Editing a minibinder against the relaxosome protein MobC

The target was the plasmid mobilization protein MobC from Eubacteriales, or possibly one domain of it: MSMEKEKRENRFTIRFTESETACLMEKMKQIGIASTAAYIRSMALNGLILRVDLPEIRELLRLLRNMTNNLNQIARRLNTHGQIYETEIEELQQRQTEMWSMMRALLSRLETTQ

The starting design was this 66-residue minibinder: DININIDIDENGNITVSIFSKDLSKMSRREKERVILKALILVLIRVASKEGDKKVVKLLKKWLKQV

Folding the sequences together gives this model.
Amino acid sequence: MSMEKEKRENRFTIRFTESETACLMEKMKQIGIASTAAYIRSMALNGLILRVDLPEIRELLRLLRNMTNNLNQIARRLNTHGQIYETEIEELQQRQTEMWSMMRALLSRLETTQ
Amino acid sequence: DININIDIDENGNITVSIFSKDLSKMSRREKERVILKALILVLIRVASKEGDKKVVKLLKKWLKQV
Repeated sequence: MSMEKEKRENRFTIRFTESETACLMEKMKQIGIASTAAYIRSMALNGLILRVDLPEIRELLRLLRNMTNNLNQIARRLNTHGQIYETEIEELQQRQTEMWSMMRALLSRLETTQ
Repeated sequence: DININIDIDENGNITVSIFSKDLSKMSRREKERVILKALILVLIRVASKEGDKKVVKLLKKWLKQV
């Protein structure tokens, strides 16, 4: 038994510039939607918007760079001395774990705001 | 298909827009994967602008594994 469709009784008014309209029409053409109202409803109701700030991203990148530099230092020692110590491997694994922990915390925050 | 758009404004605010017609039907695990992919793409975009080729290479490798 189908429920009766809910009426769309709420109205919003938005305005677009000519260039914004051209961009909108091109996007609608690419996915085959002819109704502007349907396209806007679909994007607003079925889209995700994530807000991230640049300092958070740069902190993650700093940790990634540190990991890459440490790996290069270990590779150079291996090439020069032919030795890798278990403690150096364990330290790299710990730093990798720390980095993934920061990624998961950021991902959790982004998921919660959805 | 999933469309991901990344916008970084002059103040360093990053807005990621994700669209898929099936997004509301995705499981929690599928949504987490999409958000992770989007975050990796943001990291690639910023690292590329900063010229960090080694980190970009690592990030692209990660993206393929997700």

The site combined a target strand, Gly47 to Asp53, with the surrounding helices. The binder's second strand paired with that strand, while its two helices lay against a largely hydrophobic surface bordered by the target's Arg58, Arg65 and Glu111. Every structure and binding effect described here was computed, not measured. Edited residues always belong to the binder, and the partners they touch to the target.

The first trial was p.Glu10Lys + p.Phe19Tyr + p.Lys54Glu + p.Trp62Tyr. Glu10 had no steady partner, Phe19 rested on the target's Ser42, Met43 and Asn46, Lys54 touched Thr68, and Trp62 grazed Trp100. The set was predicted to be harmless, but no improvement. Tyr19 hydrogen-bonded to Ser42, Glu54 did so to Asn72, and Tyr62 packed on Trp100. Perhaps these polar bonds merely replaced bonds to water.

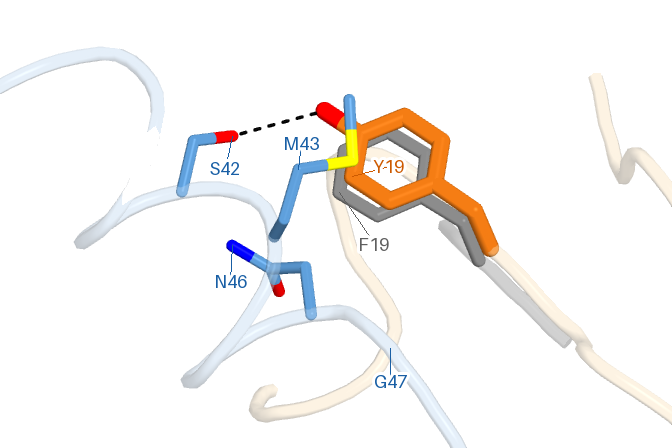
Here p.Phe19Tyr sits by target Ser42, Met43 and Asn46, with the old side chain gray, the new one orange and target residues blue. Each close-up shows one of several predicted models, with close polar atoms joined by dashes; the text follows the consensus of the predictions, so the two can differ.

Trial 2, again from the starting design, was p.Phe19Leu + p.Leu36Glu + p.Glu50Arg. Phe19 lay on the Met43 patch, Leu36 touched Leu107, and Glu50 formed salt bridges with Arg58 and Arg65. The predicted loss was large, and no reliable complex emerged. A charge against leucine and an arginine facing two arginines were both plausible causes.

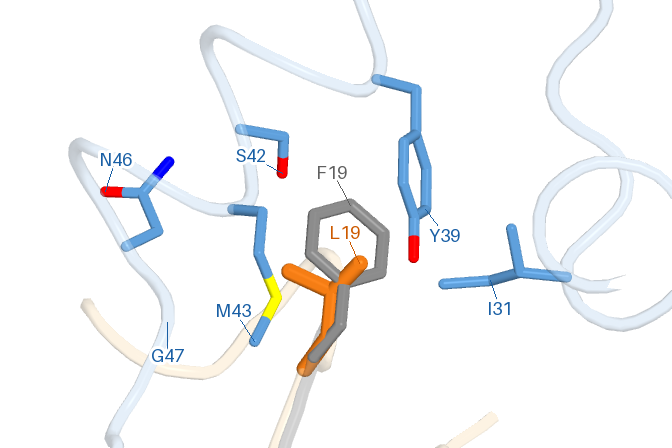
The p.Phe19Leu edit is shown with target Ile31, Tyr39, Ser42 and Met43.

Trial 3 tried p.Ile18Val + p.Leu36Met + p.Leu59Trp. Ile18 packed on the target strand's Leu48 and Leu50, Leu36 on Leu107, and Leu59 on Leu64. This variant was predicted to bind far worse and could not be placed with confidence. All three positions stayed hydrophobic, so shape may have mattered, with tryptophan's bulk one suspect.

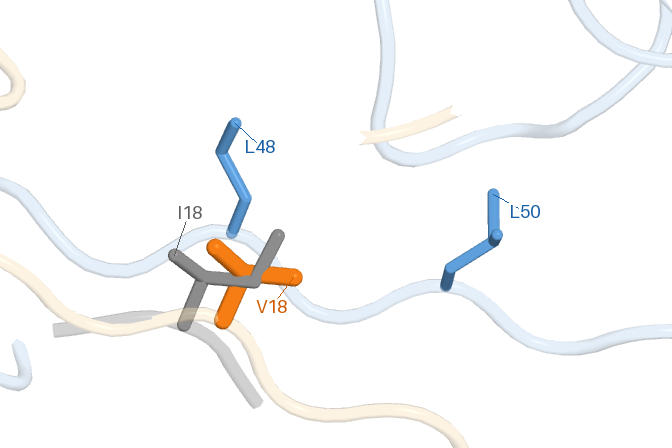
The p.Ile18Val edit appears beside target Leu48 and Leu50.

Trial 4 was p.Ser17Glu + p.Glu32Arg + p.Lys54Asp. Ser17 brushed Leu48 and Ile49, Glu32 sat near the like-charged Glu111, and Lys54 touched Thr68. The result was a predicted gain, and all three edits were carried forward. Glu17 formed a salt bridge with Lys27, Arg32 formed one with Glu111, and Asp54 hydrogen-bonded to Asn72. Turning repulsion into attraction probably helped, although no edit was tested alone.

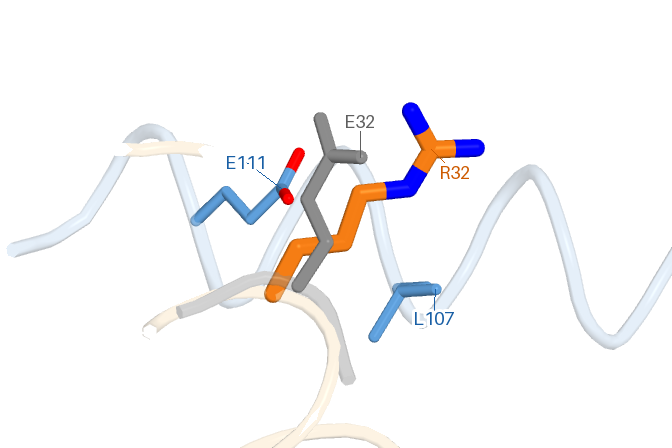
This view shows p.Glu32Arg with target Leu107 and Glu111.

On that background, trial 5 made p.Lys21Pro + p.Asp22Ile + p.Lys37Arg + p.Trp62Tyr. The first three positions had no steady partners, while Trp62 now packed on Trp100 and Met103. The variant was predicted to bind better and became the best design so far, keeping all four edits. Tyr62 lay on Met99 and Trp100, Pro21 grazed Asn46, and the binder's unchanged Arg28 paired with Glu111. Proline may have stiffened the loop. Tyr62 had also appeared in trial 1 without a net gain, so the credit remained uncertain.

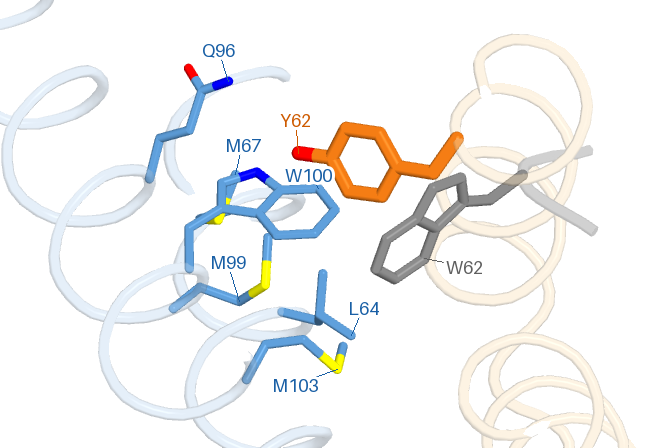
The p.Trp62Tyr edit is drawn among target Met99, Trp100 and Met103.

Trial 6 introduced p.Ile35Phe + p.Leu39Ile + p.Asp52Glu + p.Tyr62Val. Ile35 touched Leu48, Leu50, Leu107 and Leu110, and Leu39 touched Met103, Leu106 and Leu107. Asp52 paired with Arg65, and Tyr62 covered Met99 and Trp100. Together the edits were expected to hurt. Glu52 kept its salt bridge and Ile39 added Leu110, but Val62 lost contact, Phe35 left Leu107, and strand contacts thinned. The ring at 35 may have crowded the paired strands.

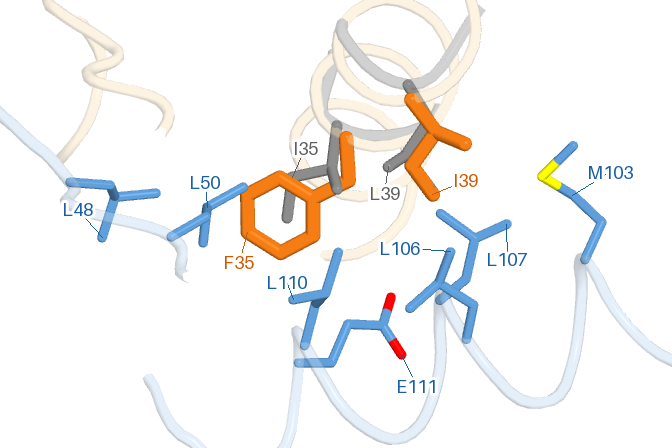
Here p.Ile35Phe + p.Leu39Ile face target Leu48, Leu50, Met103, Leu107 and Leu110.

Trial 7 was p.Gly12Ala + p.Ile14Val + p.Leu58Ile. Gly12 made a backbone hydrogen bond with Leu54, Ile14 packed on Val52, Leu54 and Ile57, and Leu58 on Leu64 and Thr68. The variant was inferior by the score. The backbone bonds survived, but Val14 no longer reached Ile57 and Ile58 only skimmed Thr68. Shorter or differently branched side chains probably loosened the packing.

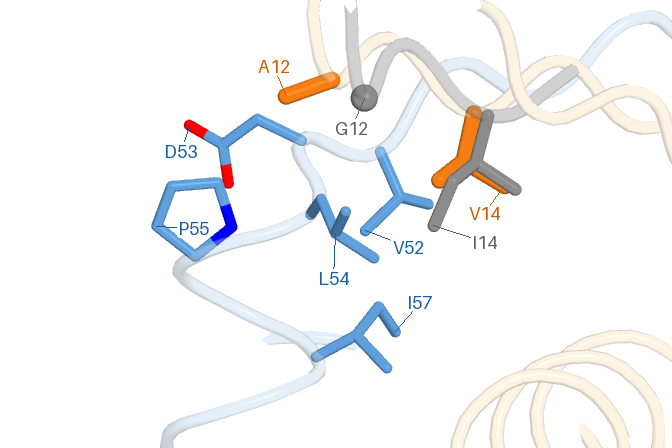
The edits p.Ile14Val + p.Gly12Ala are shown along target Val52, Leu54 and Ile57.

Trial 8 combined p.Phe19Tyr + p.Leu43Gln + p.Arg45Glu. Phe19 occupied its usual patch, Leu43 packed on Ile57, Leu60, Leu61 and Met103, and Arg45 had no steady partner. Predicted binding was essentially unchanged, and the edits were left behind. Tyr19 again bonded to Ser42, while Gln43 kept every partner except Met103. Glutamine's methylene groups may have stood in for leucine.

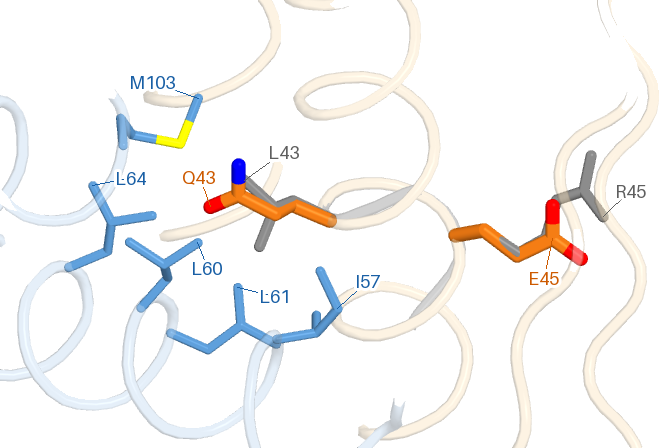
This close-up shows p.Leu43Gln + p.Arg45Glu with target Ile57, Leu60, Leu61 and Met103.

Trial 9 was p.Phe19Tyr + p.Ile22Asp + p.Lys31Arg + p.Asp54Lys. Phe19 lay against Ser42, Met43 and Asn46, Ile22 and Lys31 lacked steady partners, and Asp54 touched Thr68 and bonded to Asn72. The set was predicted to be harmful. Lys54 lost the Asn72 bond, while Asp22 and Arg31 made only glancing contacts. Since Tyr19 had twice been tolerated, the reversals at 22 and 54 seemed likelier causes.

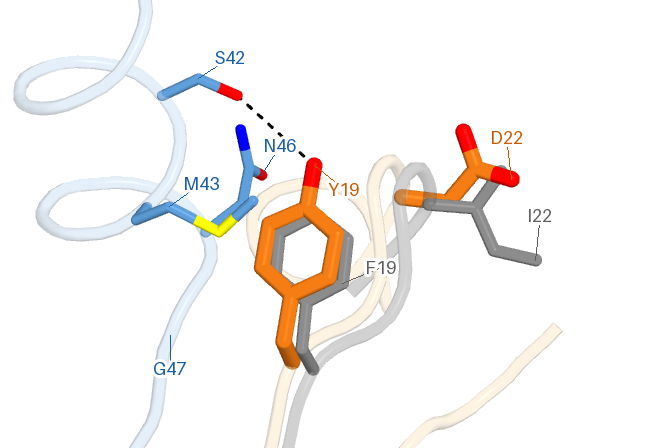
The edits p.Phe19Tyr + p.Ile22Asp appear near target Ser42, Met43 and Asn46.

Trial 10 tested p.Phe19Leu + p.Ile22Gly + p.Leu23Gly. Phe19 covered the same patch, Ile22 had no steady contact, and Leu23 packed on Asn46, Gly47 and Leu48. There was no clear predicted gain or loss, so the best design so far stood. Leu19 shifted onto Ile31, Tyr39, Ser42 and Met43, Gly23 bonded through its backbone to Asn46, and the binder's Met26 and Lys31 reached Leu48. A more flexible loop apparently found compensating contacts.

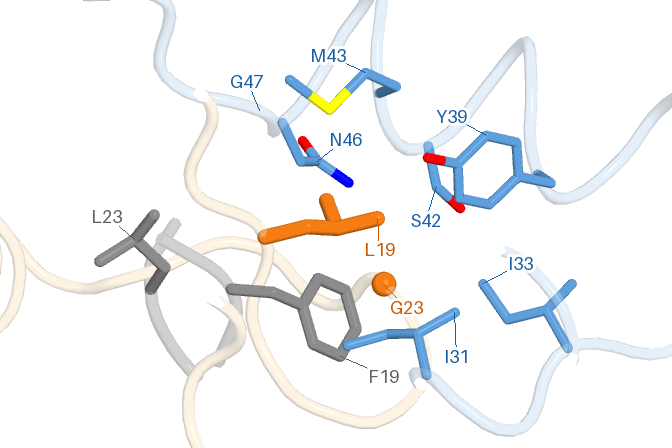
Here p.Phe19Leu + p.Leu23Gly are drawn with target Ile31, Tyr39, Met43 and Asn46.

Trial 11 made p.Val46Leu + p.Glu50Leu + p.Val55Glu + p.Tyr62Gln. Val46 touched Leu54, Ile57 and Leu61, Glu50 paired with Arg58 and Arg65, Val55 packed on Leu64 and Arg65, and Tyr62 on Met99 and Trp100. The edits were expected to hurt badly, and no trustworthy binding mode remained. Removing an acid from the arginines while placing one against Leu64 probably mismatched both surfaces.

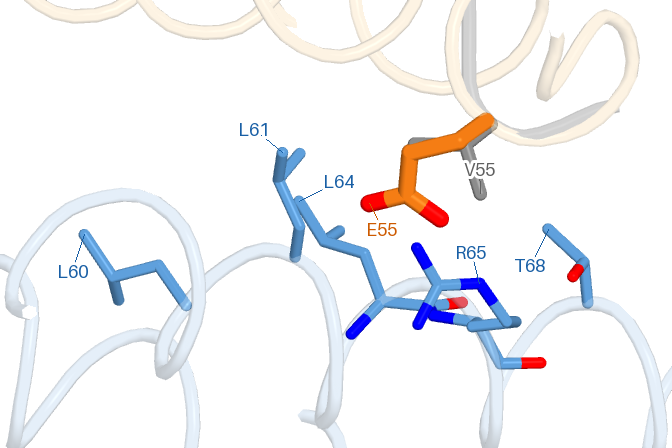
The p.Val55Glu edit is shown by target Leu61, Leu64 and Arg65, with the variant overlaid on the earlier design's pose.

Trial 12 was p.Phe19Trp + p.Pro21Val + p.Leu36Asn + p.Val55Leu. Phe19 and, faintly, Pro21 touched Asn46, Leu36 now spanned Trp100, Met103 and Leu107, and Val55 met Leu64 and Arg65. A large predicted loss followed. Trp19 left Ser42, Leu55 traded Arg65 for Leu61, and Asn36 scarcely reached Leu107. The binder's Ile35 also lost Leu107 and Leu110, suggesting that this end of its helix had loosened.

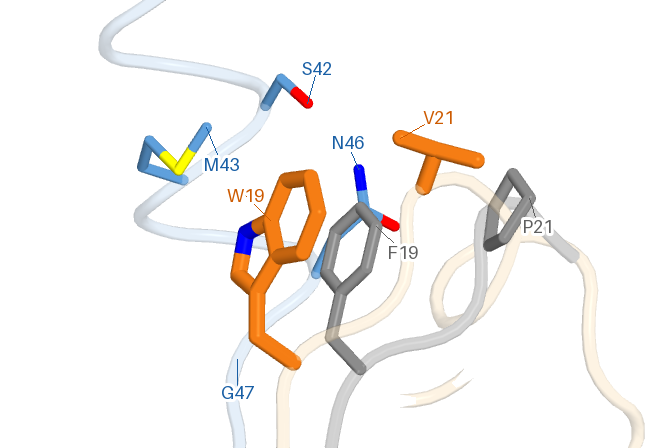
This view places p.Phe19Trp + p.Pro21Val beside target Ser42, Met43 and Asn46.

Trial 13 brought p.Ile18Leu + p.Ser20Gly + p.Leu58Met. Ile18 lay on Leu48 and Leu50, Ser20 made a backbone hydrogen bond with Asn46, and Leu58 touched Leu64 and Thr68. The variant was predicted to bind worse. Leu18 preserved its contacts, but Gly20 lost the bond and Met58 lost Leu64. The binder's Phe19 also slipped off Ser42 and Asn46, so the strand's end may have frayed.

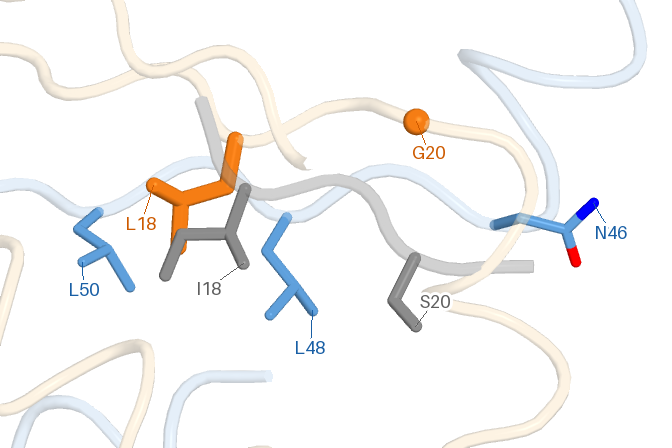
The edits p.Ile18Leu + p.Ser20Gly are shown with target Asn46, Leu48 and Leu50.

Trial 14 was p.Phe19Leu + p.Arg32Glu + p.Val42Thr + p.Leu59Arg. Phe19 rested on the Met43 patch, Arg32 paired with Glu111, Val42 touched Ile57, and Leu59 touched Leu64. The combination was predicted to be very harmful, leaving the binder's placement uncertain. Leu19 had been tolerated in trial 10, so suspicion fell on renewed repulsion with Glu111 and polar groups at two hydrophobic contacts.

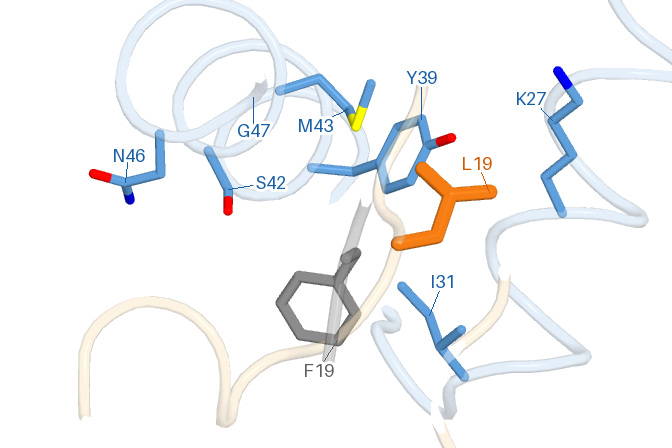
Here p.Phe19Leu appears among target Lys27, Ile31, Tyr39 and Met43.

Trial 15 tried p.Phe19Asn + p.Val46Leu + p.Tyr62Val. Phe19 touched Ser42, Met43 and Asn46, Val46 touched Leu54, Ile57 and Leu61, and Tyr62 touched Met99 and Trp100. The outcome was a predicted loss. Asn19 retained only Met43, Leu46 lost Leu54, and Val62 had no steady partner. Replacing two rings with small side chains probably left target surface uncovered.

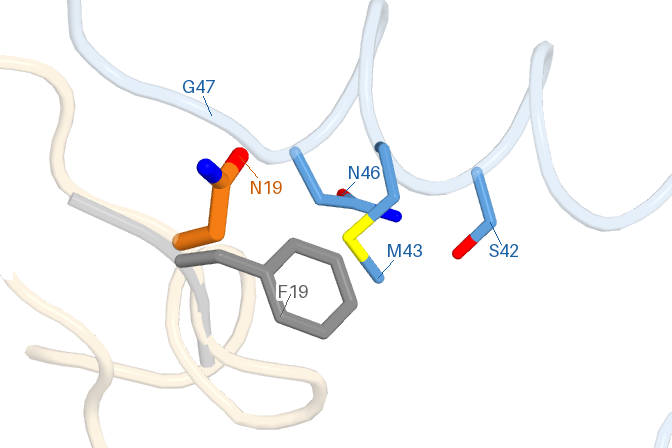
The p.Phe19Asn edit is drawn against target Ser42, Met43 and Asn46.

Trial 16 combined p.Ile35Val + p.Leu36Gly + p.Val55Ile + p.Tyr62Lys. Ile35 linked Leu48 and Leu50 to Leu107 and Leu110, Leu36 and Tyr62 shared Trp100, and Val55 met Leu64 and Arg65. By the score, this variant was far inferior. Ile55 kept its partners, but Val35 lost Leu48, Gly36 hardly touched Leu107, and Lys62 made no steady contact. Lost hydrophobic packing was the likely cost, and glycine may also have weakened the helix.

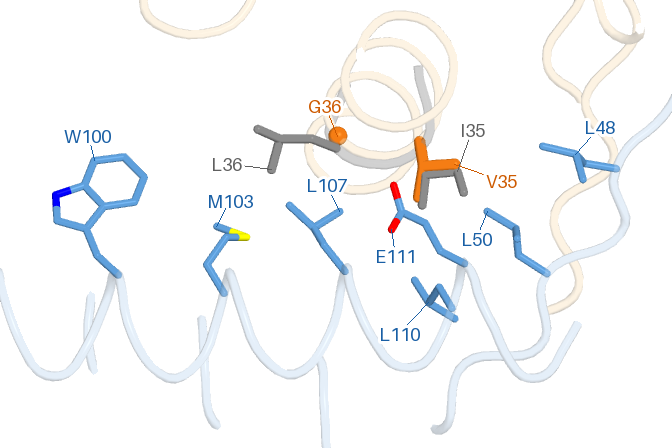
This close-up shows p.Ile35Val + p.Leu36Gly with target Leu48, Trp100, Met103 and Leu107.

Trial 17 was p.Gly12Asn + p.Leu23Val + p.Val42Ile + p.Val46Leu. Gly12 bonded to the Leu54 backbone, Leu23 covered Asn46 to Leu48, and both valines touched Ile57, with Val46 also on Leu54 and Leu61. These edits were expected to hurt. Asn12 lost the backbone bond, Val23 kept only Asn46, and Leu46 again left Leu54. Ile42 stayed on Ile57, but the added bulk may have shifted the helix.

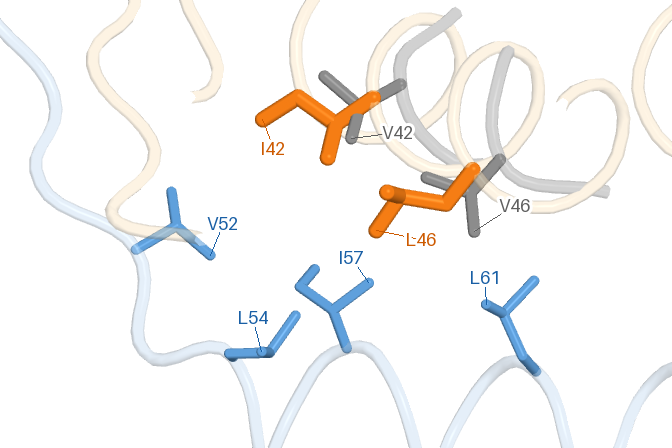
The edits p.Val46Leu + p.Val42Ile face target Val52, Leu54, Ile57 and Leu61.

Trial 18 made p.Thr15Val + p.Leu36Arg + p.Leu39Met + p.Leu58Ser. Thr15 skimmed the target strand, Leu36 and Leu39 shared Met103 and Leu107, and Leu58 touched Leu64 and Thr68. The variant was predicted to bind worse. Arg36 turned to pair with Glu111, Met39 moved to Leu50, Val52 and Leu110, and Ser58 made only faint contacts. The new salt bridge apparently could not repay the lost leucine packing.

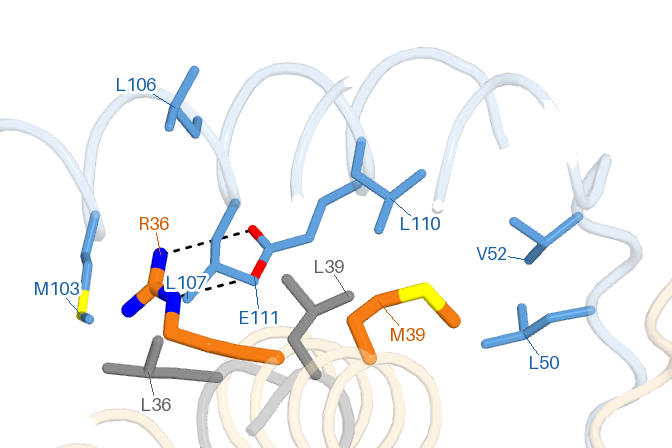
Here p.Leu39Met + p.Leu36Arg are shown with target Leu50, Met103, Leu107 and Glu111.

Trial 19 was p.Val16Leu + p.Leu39Ile + p.Leu43Phe. Val16 bonded to and packed on Leu50, Leu39 touched Met103, Leu106 and Leu107, and Leu43 touched Ile57, Leu60, Leu61 and Met103. The predicted loss was large. Leu16 and Phe43 kept their partners, Ile39 swapped Met103 for Leu110, and a few neighboring contacts disappeared. Overcrowding was possible, but the contacts did not explain so steep a drop.

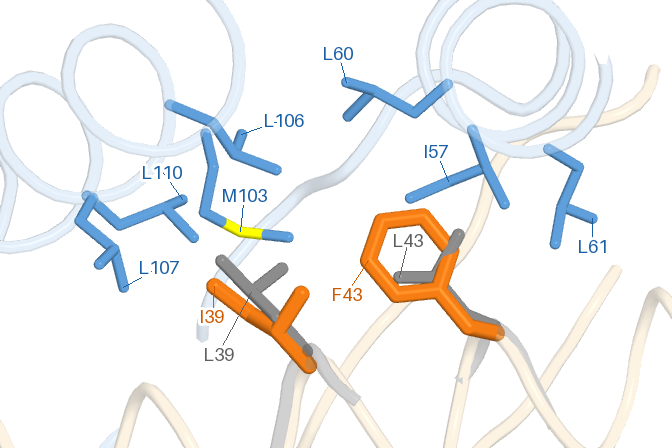
The edits p.Leu43Phe + p.Leu39Ile appear among target Ile57, Leu61, Met103 and Leu107.

The overall best was the design from trial 5, carrying p.Ser17Glu + p.Lys21Pro + p.Asp22Ile + p.Glu32Arg + p.Lys37Arg + p.Lys54Asp + p.Trp62Tyr. It had a confidently modelled interface and was predicted to bind far better than the start. Its sequence was: DININIDIDENGNITVEIFSPILSKMSRREKRRVILRALILVLIRVASKEGDKDVVKLLKKYLKQV

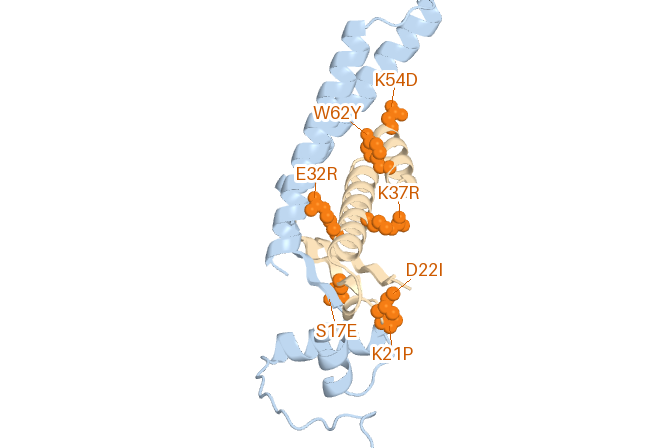
The whole final complex shows the target in pale blue, the binder in pale orange and side chains that differ from the start as orange spheres.

So what did this target want? Because edits always came in groups, the preferences were inferences. The predictions favored backbone pairing through binder positions 12, 14, 16, 18 and 20, with branched hydrophobic side chains at 14, 16 and 18. They favored closely fitting aliphatic residues on the helices, namely Ile35, Leu36, Leu39, Val42, Val46, Val55, Leu58 and Leu59, and an aromatic ring at 62 against the target's Trp100. Around that core, they favored acids at binder positions 17, 50 and 52 facing the target's Lys27, Arg58 and Arg65, arginines at 28 and 32 facing its Glu111, and a hydrogen-bond acceptor at 54 for its Asn72.

Binder position 19 and the loop at 22 and 23 were more forgiving, and 43 tolerated glutamine. The predictions argued against like charges facing each other, added bulk in the core, losing the ring at 62, and any of the replacements tried for the binder's Leu36.